A binder for this site on LppH, a mycobacterial lipoprotein, has to satisfy mixed chemistry. Aromatic and aliphatic side chains lie among glutamines and acidic residues, so covering the greasy parts also means finding partners for the polar groups that lose their water. Here a nanobody (VHH) of 117 residues was changed one substitution at a time, each made on the working design, the best one so far. All structures and binding changes came from a computational model that judged predicted interfaces, and none was measured.

The target sequence, which may be a single domain of the protein: MQSWSSCSNRRFVEVTPGQDDAAWTVADVVNDNGMLSSSQVQEGGDGWTCQRALTARNNVTIDIVTCAYSQPDLVAIGIANQIAAKVAKQ

The starting nanobody: QVQLAESGGGLVQPGGSLRLSCSASGGDIDYYAFGWYRQAPGKQRELVASIGNALLGLTNYADSVKGRFTISRDNVEKRVYLEMNNLKPEDTAVYYCNARYPPYKYWGQGTQVTVSS

Predicted complex (target, then binder):
């Protein structure tokens, strides 16, 4: 029984051939009226963060990930909201 | 795979200026966020400036260099720059270009900047 909620506050290690292993800490999932979001911060990454936003409207799944050093560049929720608004009008 | 090469380092007097260049090859750099790091002898490597990918493009700076350093990117020429003004002796370090597009991260070889009378 996997869900976004069950993944909160986990540390995981990402293994990619040809790259050093990367460790991430995943923040608690936020549910804002059906818009699920979470971020993951890379350990030793100098603030490198990926934000994921997940929602569904009218049988369309919207799943956006953005990564950046700078928090204002983490715009996954905004993009997902814009897409969800367009899907709702159809 | 992206390959990075830094240039533009050198010896400069306090208060002087330098412009570092990072050339990028071997991939579409539009997807990558870039950072300039520096490492002085006996110290840990530190991020001094970053710029988002070609779409997002926001810049950020370490407090120690705000107002003196400017990061920029030229996506046509596949270059990232660090304009360094009002240089101080504590800016002396090897400067490294870094590119990130998860899960990938690449480093250049570094260029020496020395600020000394």
């Amino acid at each position: 029984m996997q869900s976004w909620s069950s993944c909160s506050n986990r540390r995981f290690v990402e293994v990619t051939p040809g790259q050093d292993d990367a460790a991430w800490t995943v923040a608690d999932v936020v549910n804002d009226n059906g818009m699920l979001s979470s971020s993951q911060v890379q350990e030793g990454g100098d603030g490198w963060t990926c934000q994921r936003a997940l929602t569904a409207r009218n049988n369309v799944t919207i799943d956006i990930v953005t990564c950046a050093y700078s928090q204002p560049d983490l715009v996954a929720i905004g993009i997902a909201n814009q897409i969800a608004a367009k899907v709702a009008k159809q | 795979q992206v390959q990075l090469a830094e240039s533009g380092g050198g010896l400069v007097q306090p208060g002087g200026s330098l412009r570092l260049s990072c050339s990028a090859s071997g991939g579409d750099i539009d997807y990558y966020a870039f950072g300039w790091y520096r490492q002085a002898p006996g110290k840990q490597r530190e991020l001094v400036a970053s710029i988002g990918n070609a779409l997002l493009g926001l810049t950020n700076y370490a407090d120690s260099v705000k107002g003196r350093f400017t990061i920029s990117r030229d996506n046509v020429e596949k270059r990232v720059y660090l304009e360094m003004n009002n240089l101080k002796p504590e800016d002396t370090a090897v400067y490294y270009c870094n590119a990130r597009y998860p899960p990938y991260k690449y480093w250049g070889q570094g260029t020496q900047v020395t600020v000394s009378s």

Numbering is sequential along each chain and follows no antibody scheme. In the starting model, the target's Y69 was surrounded by the binder's Y37, L47, S50, N98 and R100, and the target's W48 met the binder's A33, R100 and P102. The binder's CDR2 lay by the target's P72 and D73, while CDR3 reached the loop carrying the target's T16 and Q19.

## Round 1: Y104->K

Under Y104->K, predicted affinity for the target went down, and the substitution was dropped. The binder's Y104, in CDR3, had rested against the target's Q19. With lysine there, the model could not place the binder reliably, so there were no new contacts to read. A flat ring probably makes a better surface for a glutamine side chain than a flexible, charged chain does.

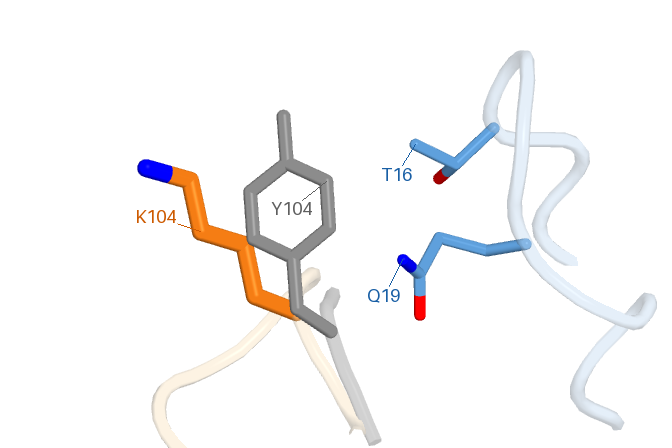
Y104->K near the target's T16 and Q19, with the old side chain in gray, the new one in orange and target residues in blue. Only one of the repeated predictions is pictured each time, with dashes for its possible hydrogen bonds; the text goes by what most predictions agree on, which may be fewer bonds.

## Round 2: F34->V

The binder bearing F34->V outperformed the working design in the model and took its place. Position 34, in CDR1, only grazed the target's Y69 with either side chain, so the contacts did not explain the gain. This position usually points into a nanobody's core, and a smaller residue may have let the neighboring loops settle differently.

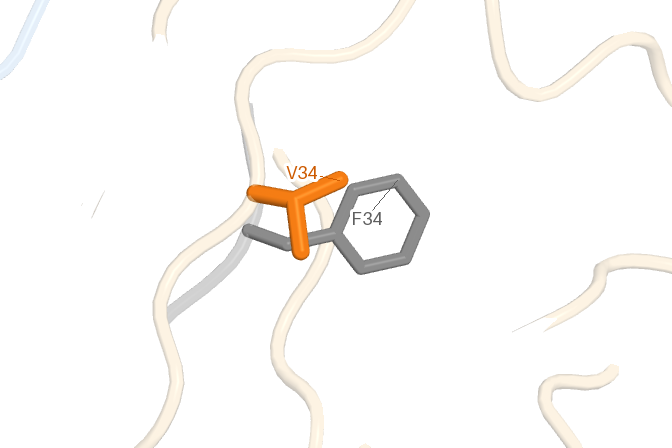
F34->V on the binder, with no target residue close enough to be drawn.

## Round 3: L58->F

The predicted consequence of L58->F was strengthened binding, and it was carried forward alongside V34. In the working design, this CDR2 leucine had lain against the target's P72. Phenylalanine kept that contact and also reached V75, on a target helix. Aromatic rings sit well against proline, and the larger side chain plausibly covered more of this nonpolar patch.

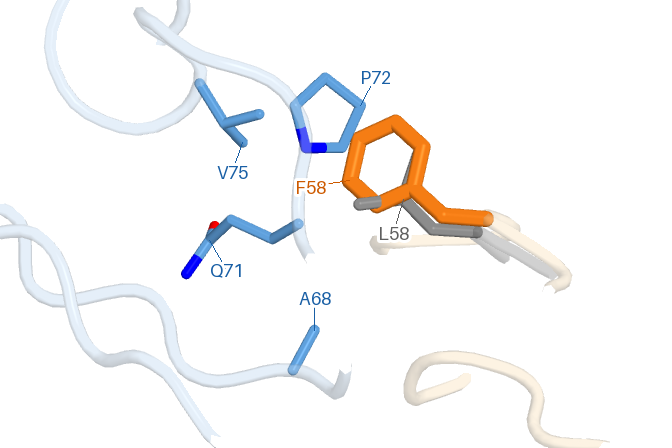
L58->F with the target's A68, Q71, P72 and V75.

## Round 4: K105->Q

Under K105->Q, computed affinity held steady, and the working design kept its lysine. This CDR3 residue formed a hydrogen bond to the target's Q19 through its backbone, and glutamine did the same. A main-chain bond can survive a change of side chain, which likely explains why losing the positive charge mattered so little.

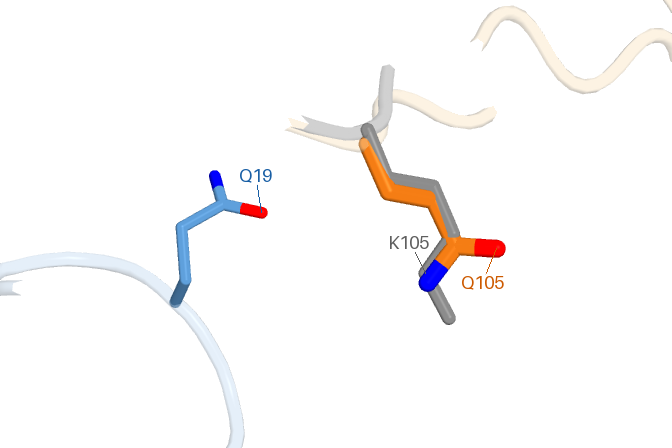
K105->Q beside the target's Q19.

## Round 5: Y31->L

The binder bearing Y31->L was predicted to perform like the working design, so Y31 stayed. Neither tyrosine nor leucine at this CDR1 position made lasting contact with the target. A place in a binding loop does not by itself make a residue part of the interface.

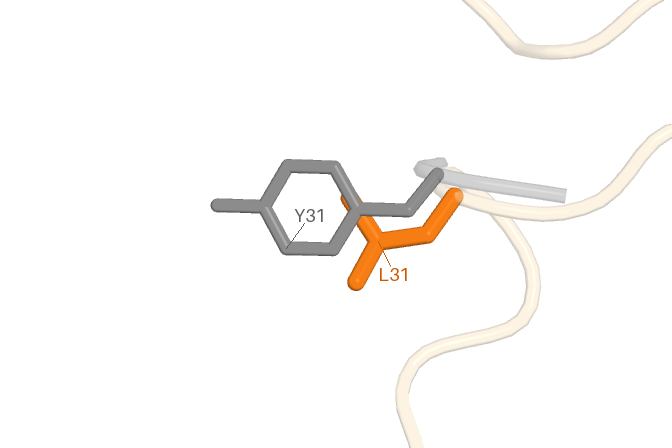
Y31->L on the binder, with no target residue near enough to appear.

## Round 6: R100->S

R100->S resulted in sharply weakened binding in the model and was discarded. The binder's R100, in CDR3, had formed hydrogen bonds to the target's Q42 and Y69 while lying against W48 and Y69. The serine variant had no dependable docked position. Arginine offers a long chain and a flat, charged tip that can both donate hydrogen bonds and lie on aromatic rings, and serine was presumably too short for either job.

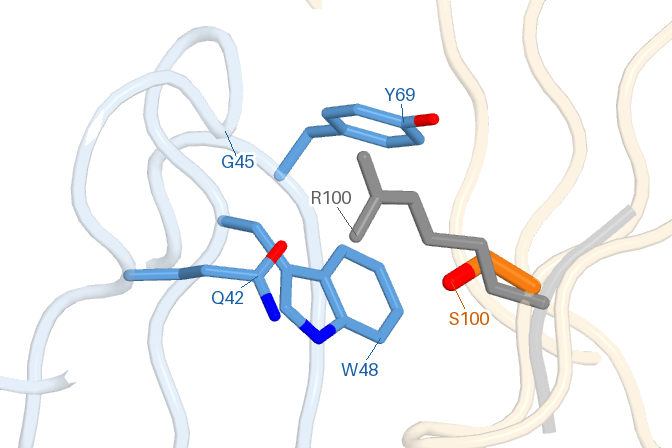
R100->S laid onto the earlier design's pose, with the target's Q42, G45, W48 and Y69.

## Round 7: L56->F

Under L56->F, predicted affinity fell, and leucine was retained. In the working design, L56 of CDR2 touched T66 on a target strand. Phenylalanine gave that up for the helix residues V75 and I79. Those are reasonable partners for a ring, so the contacts alone did not account for the loss. One possibility is that the ring crowded the binder's F58, which already used V75.

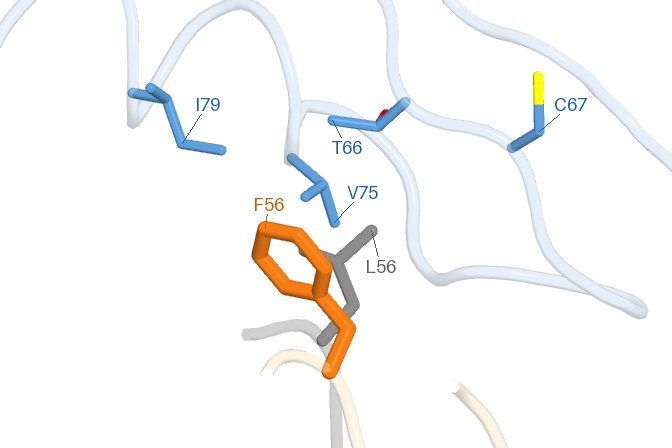
L56->F with the target's T66, C67, V75 and I79.

## Round 8: A33->F

The binder bearing A33->F fell far short of the working design in the prediction and was set aside. The small CDR1 alanine had sat against the target's W48. Phenylalanine touched W48, C67 and A68, but the interface changed elsewhere. The binder's Y37 stopped nestling against the target's D46, L56 lost the target's T66, and F58 moved from the target's P72 to D73, which also gained a hydrogen bond from the binder's N60. The ring seems to have acted as a wedge, making local contacts while shifting the whole binder.

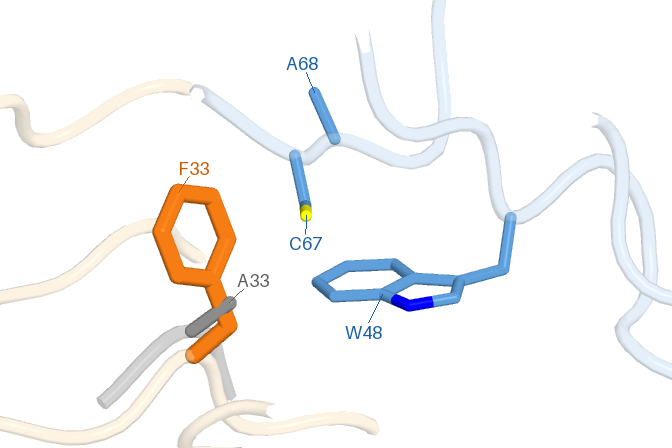
A33->F with the target's W48, C67 and A68.

## Round 9: G35->L

The computed consequence of G35->L was much weaker binding, so glycine remained. G35, in CDR1, had only brushed the target's Y69, and the leucine variant could not be docked with any certainty. Glycine has no side chain, and the space it left was probably needed for the target's tyrosine to fit among the surrounding binder residues.

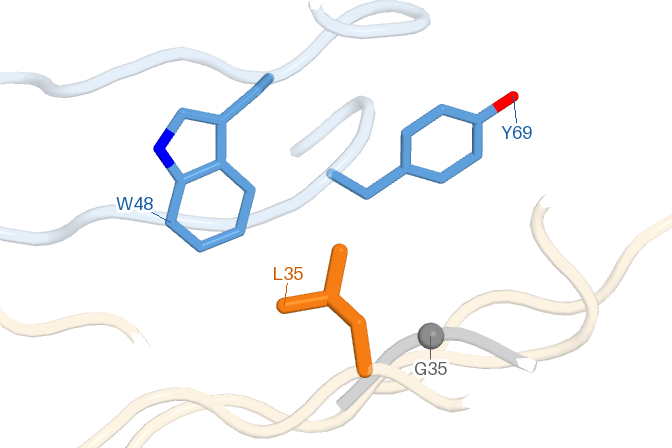
G35->L near the target's W48 and Y69.

## Round 10: R100->F

Under R100->F, modelled affinity dropped steeply, and the working design was unchanged. Phenylalanine might in principle have replaced the binder arginine's contact with the target's W48 and Y69, but it could not form the hydrogen bonds to Q42 and Y69. No trustworthy arrangement of the complex emerged. Bulk and a flat face were apparently not enough.

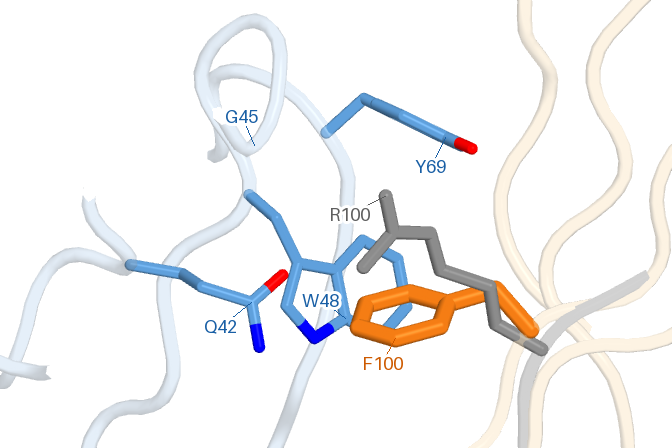
R100->F superimposed on the earlier design's pose, with the target's Q42, G45, W48 and Y69.

## Round 11: A33->L

The binder bearing A33->L did far worse than the working design in the model, and alanine stayed. Leucine kept the alanine's contact with the target's W48 and added Y69. As with phenylalanine, the binder's L56 lost T66 and its F58 slid from P72 to D73. The binder's N60 also traded its hydrogen bond to the target's Y69 backbone for one to D73. Such similar shifts from an aromatic and an aliphatic side chain suggested that size was the trouble.

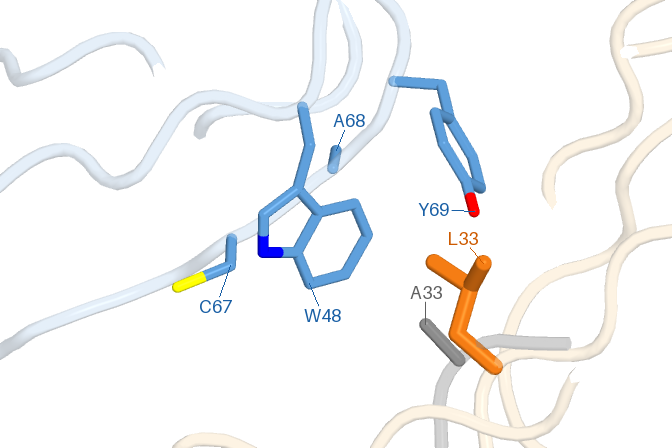
A33->L with the target's W48, C67, A68 and Y69.

## Round 12: R100->V

With R100->V, the prediction was greatly weakened binding, and the substitution was not kept. The model found no convincing placement for this variant. Short, branched and nonpolar, valine had neither the arginine's hydrogen bond donors for the target's Q42 and Y69 nor, most likely, its reach along W48.

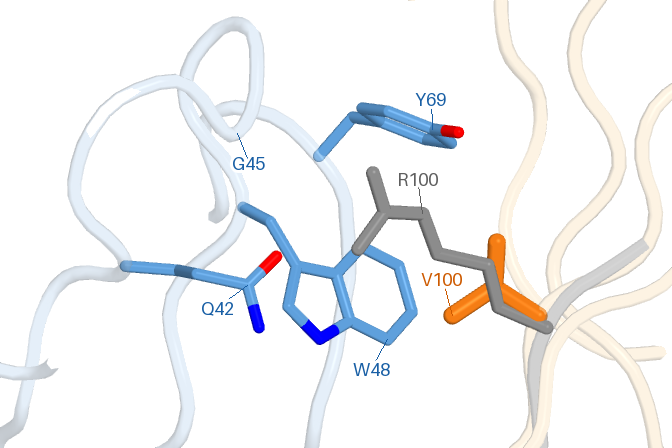
R100->V placed on the earlier design's pose, with the target's Q42, G45, W48 and Y69.

## Round 13: R100->Y

Under R100->Y, predicted affinity went down sharply, and arginine again stayed. Tyrosine brought both a ring for the target's W48 and Y69 and a hydroxyl that might have served Q42, yet the binder's position was left uncertain. Taken with serine, phenylalanine and valine, this suggested that the site depended on arginine's combination of reach, charge and hydrogen bonding, though these variants could not separate the three.

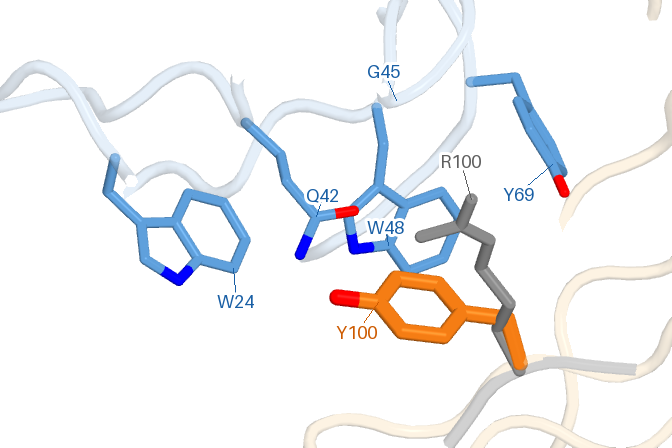
R100->Y overlaid on the earlier design's pose, with the target's W24, Q42, G45, W48 and Y69.

## Round 14: S50->M

The binder bearing S50->M was predicted to underperform the working design by a wide margin and was dropped. S50, in CDR2, had sat directly against the target's Y69. Methionine often suits an aromatic neighbor, but here it left the model without a settled complex. Serine was already in contact, so a longer chain probably had nowhere to go.

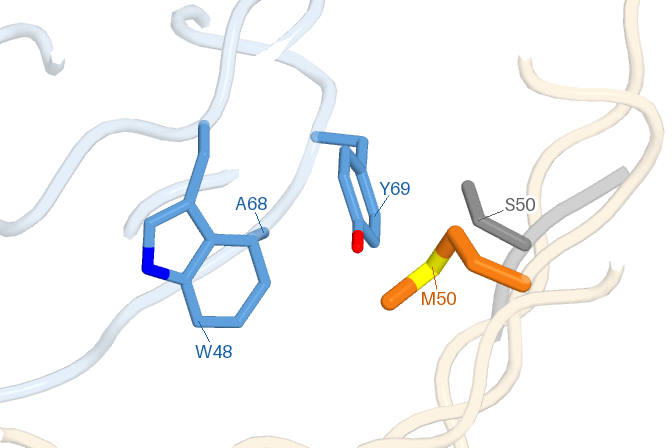
S50->M with the target's W48, A68 and Y69.

## Round 15: G52->A

The modelled consequence of G52->A was strengthened binding, and it joined V34 and F58 in the working design. This CDR2 glycine had made no persistent contact with the target, whereas alanine lightly touched the target's A68. The added methyl may have filled a small gap. Alanine also restricts the backbone more than glycine, so a steadier loop could have contributed.

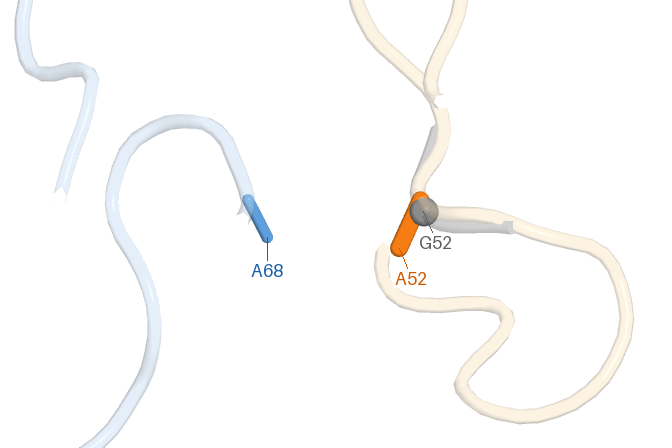
G52->A beside the target's A68.

## Round 16: S50->R

Under S50->R, computed affinity fell a long way, and serine was kept. The binder's serine had fitted against the target's Y69, while the arginine variant yielded no reliable binding geometry. Arginine can lie well on a tyrosine ring, as the binder's R100 did, but it needs room. Nonpolar methionine and charged arginine fared alike here, which pointed to their length.

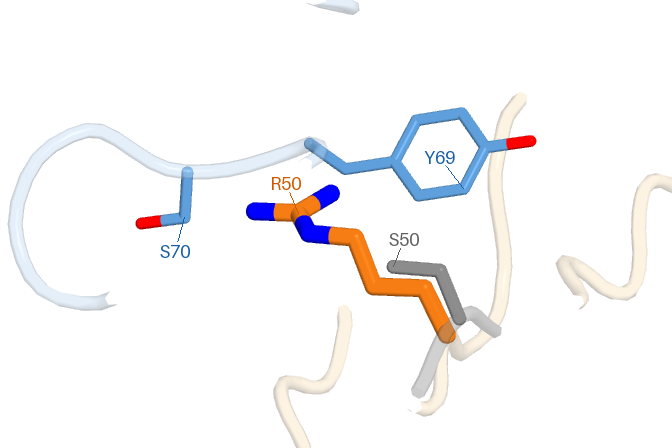
S50->R with the target's Y69 and S70.

## The resulting design

The best design overall carried F34->V/G52->A/L58->F. It was predicted to bind far better than the starting nanobody, although the model was only moderately confident of its interface.

Its sequence: QVQLAESGGGLVQPGGSLRLSCSASGGDIDYYAVGWYRQAPGKQRELVASIANALLGFTNYADSVKGRFTISRDNVEKRVYLEMNNLKPEDTAVYYCNARYPPYKYWGQGTQVTVSS

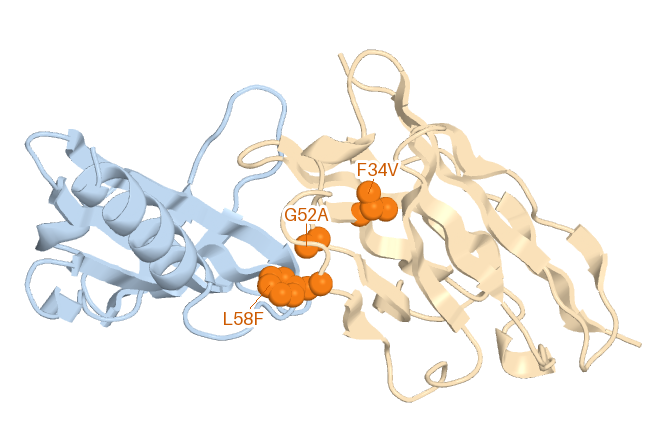
The whole final complex, with the target in pale blue, the binder in pale orange and the side chains that differ from the start as orange spheres.

## What this target wants

The predictions favor a binder built around the target's Y69 and W48. Arginine at binder position 100 lay against both and formed hydrogen bonds to the target's Q42 and Y69, and none of the small or aromatic replacements tried came close. Nearby, the model favors small residues on the binder: alanine at 33, glycine at 35 and serine at 50. Adding bulk at these positions is the other main thing to avoid, even when it creates local contacts.

The binder's Y37, L47, N60 and N98 completed the setting for the target's Y69, with Y37 also bonding to D46. Its P102 met the target's W48 and C67, and its P103 met T16. None of these was varied, so their importance rests on the modelled contacts alone.

Away from that center, the predictions favor phenylalanine at binder position 58 over the target's P72 and V75, alanine at 52 beside A68, leucine over phenylalanine at 56 by T66, and tyrosine over lysine at 104 by T16 and Q19. They also prefer valine to phenylalanine at 34, for reasons the contacts did not reveal. Binder positions 31 and 105 each tolerated the one substitution tried and look like the freest places to make changes.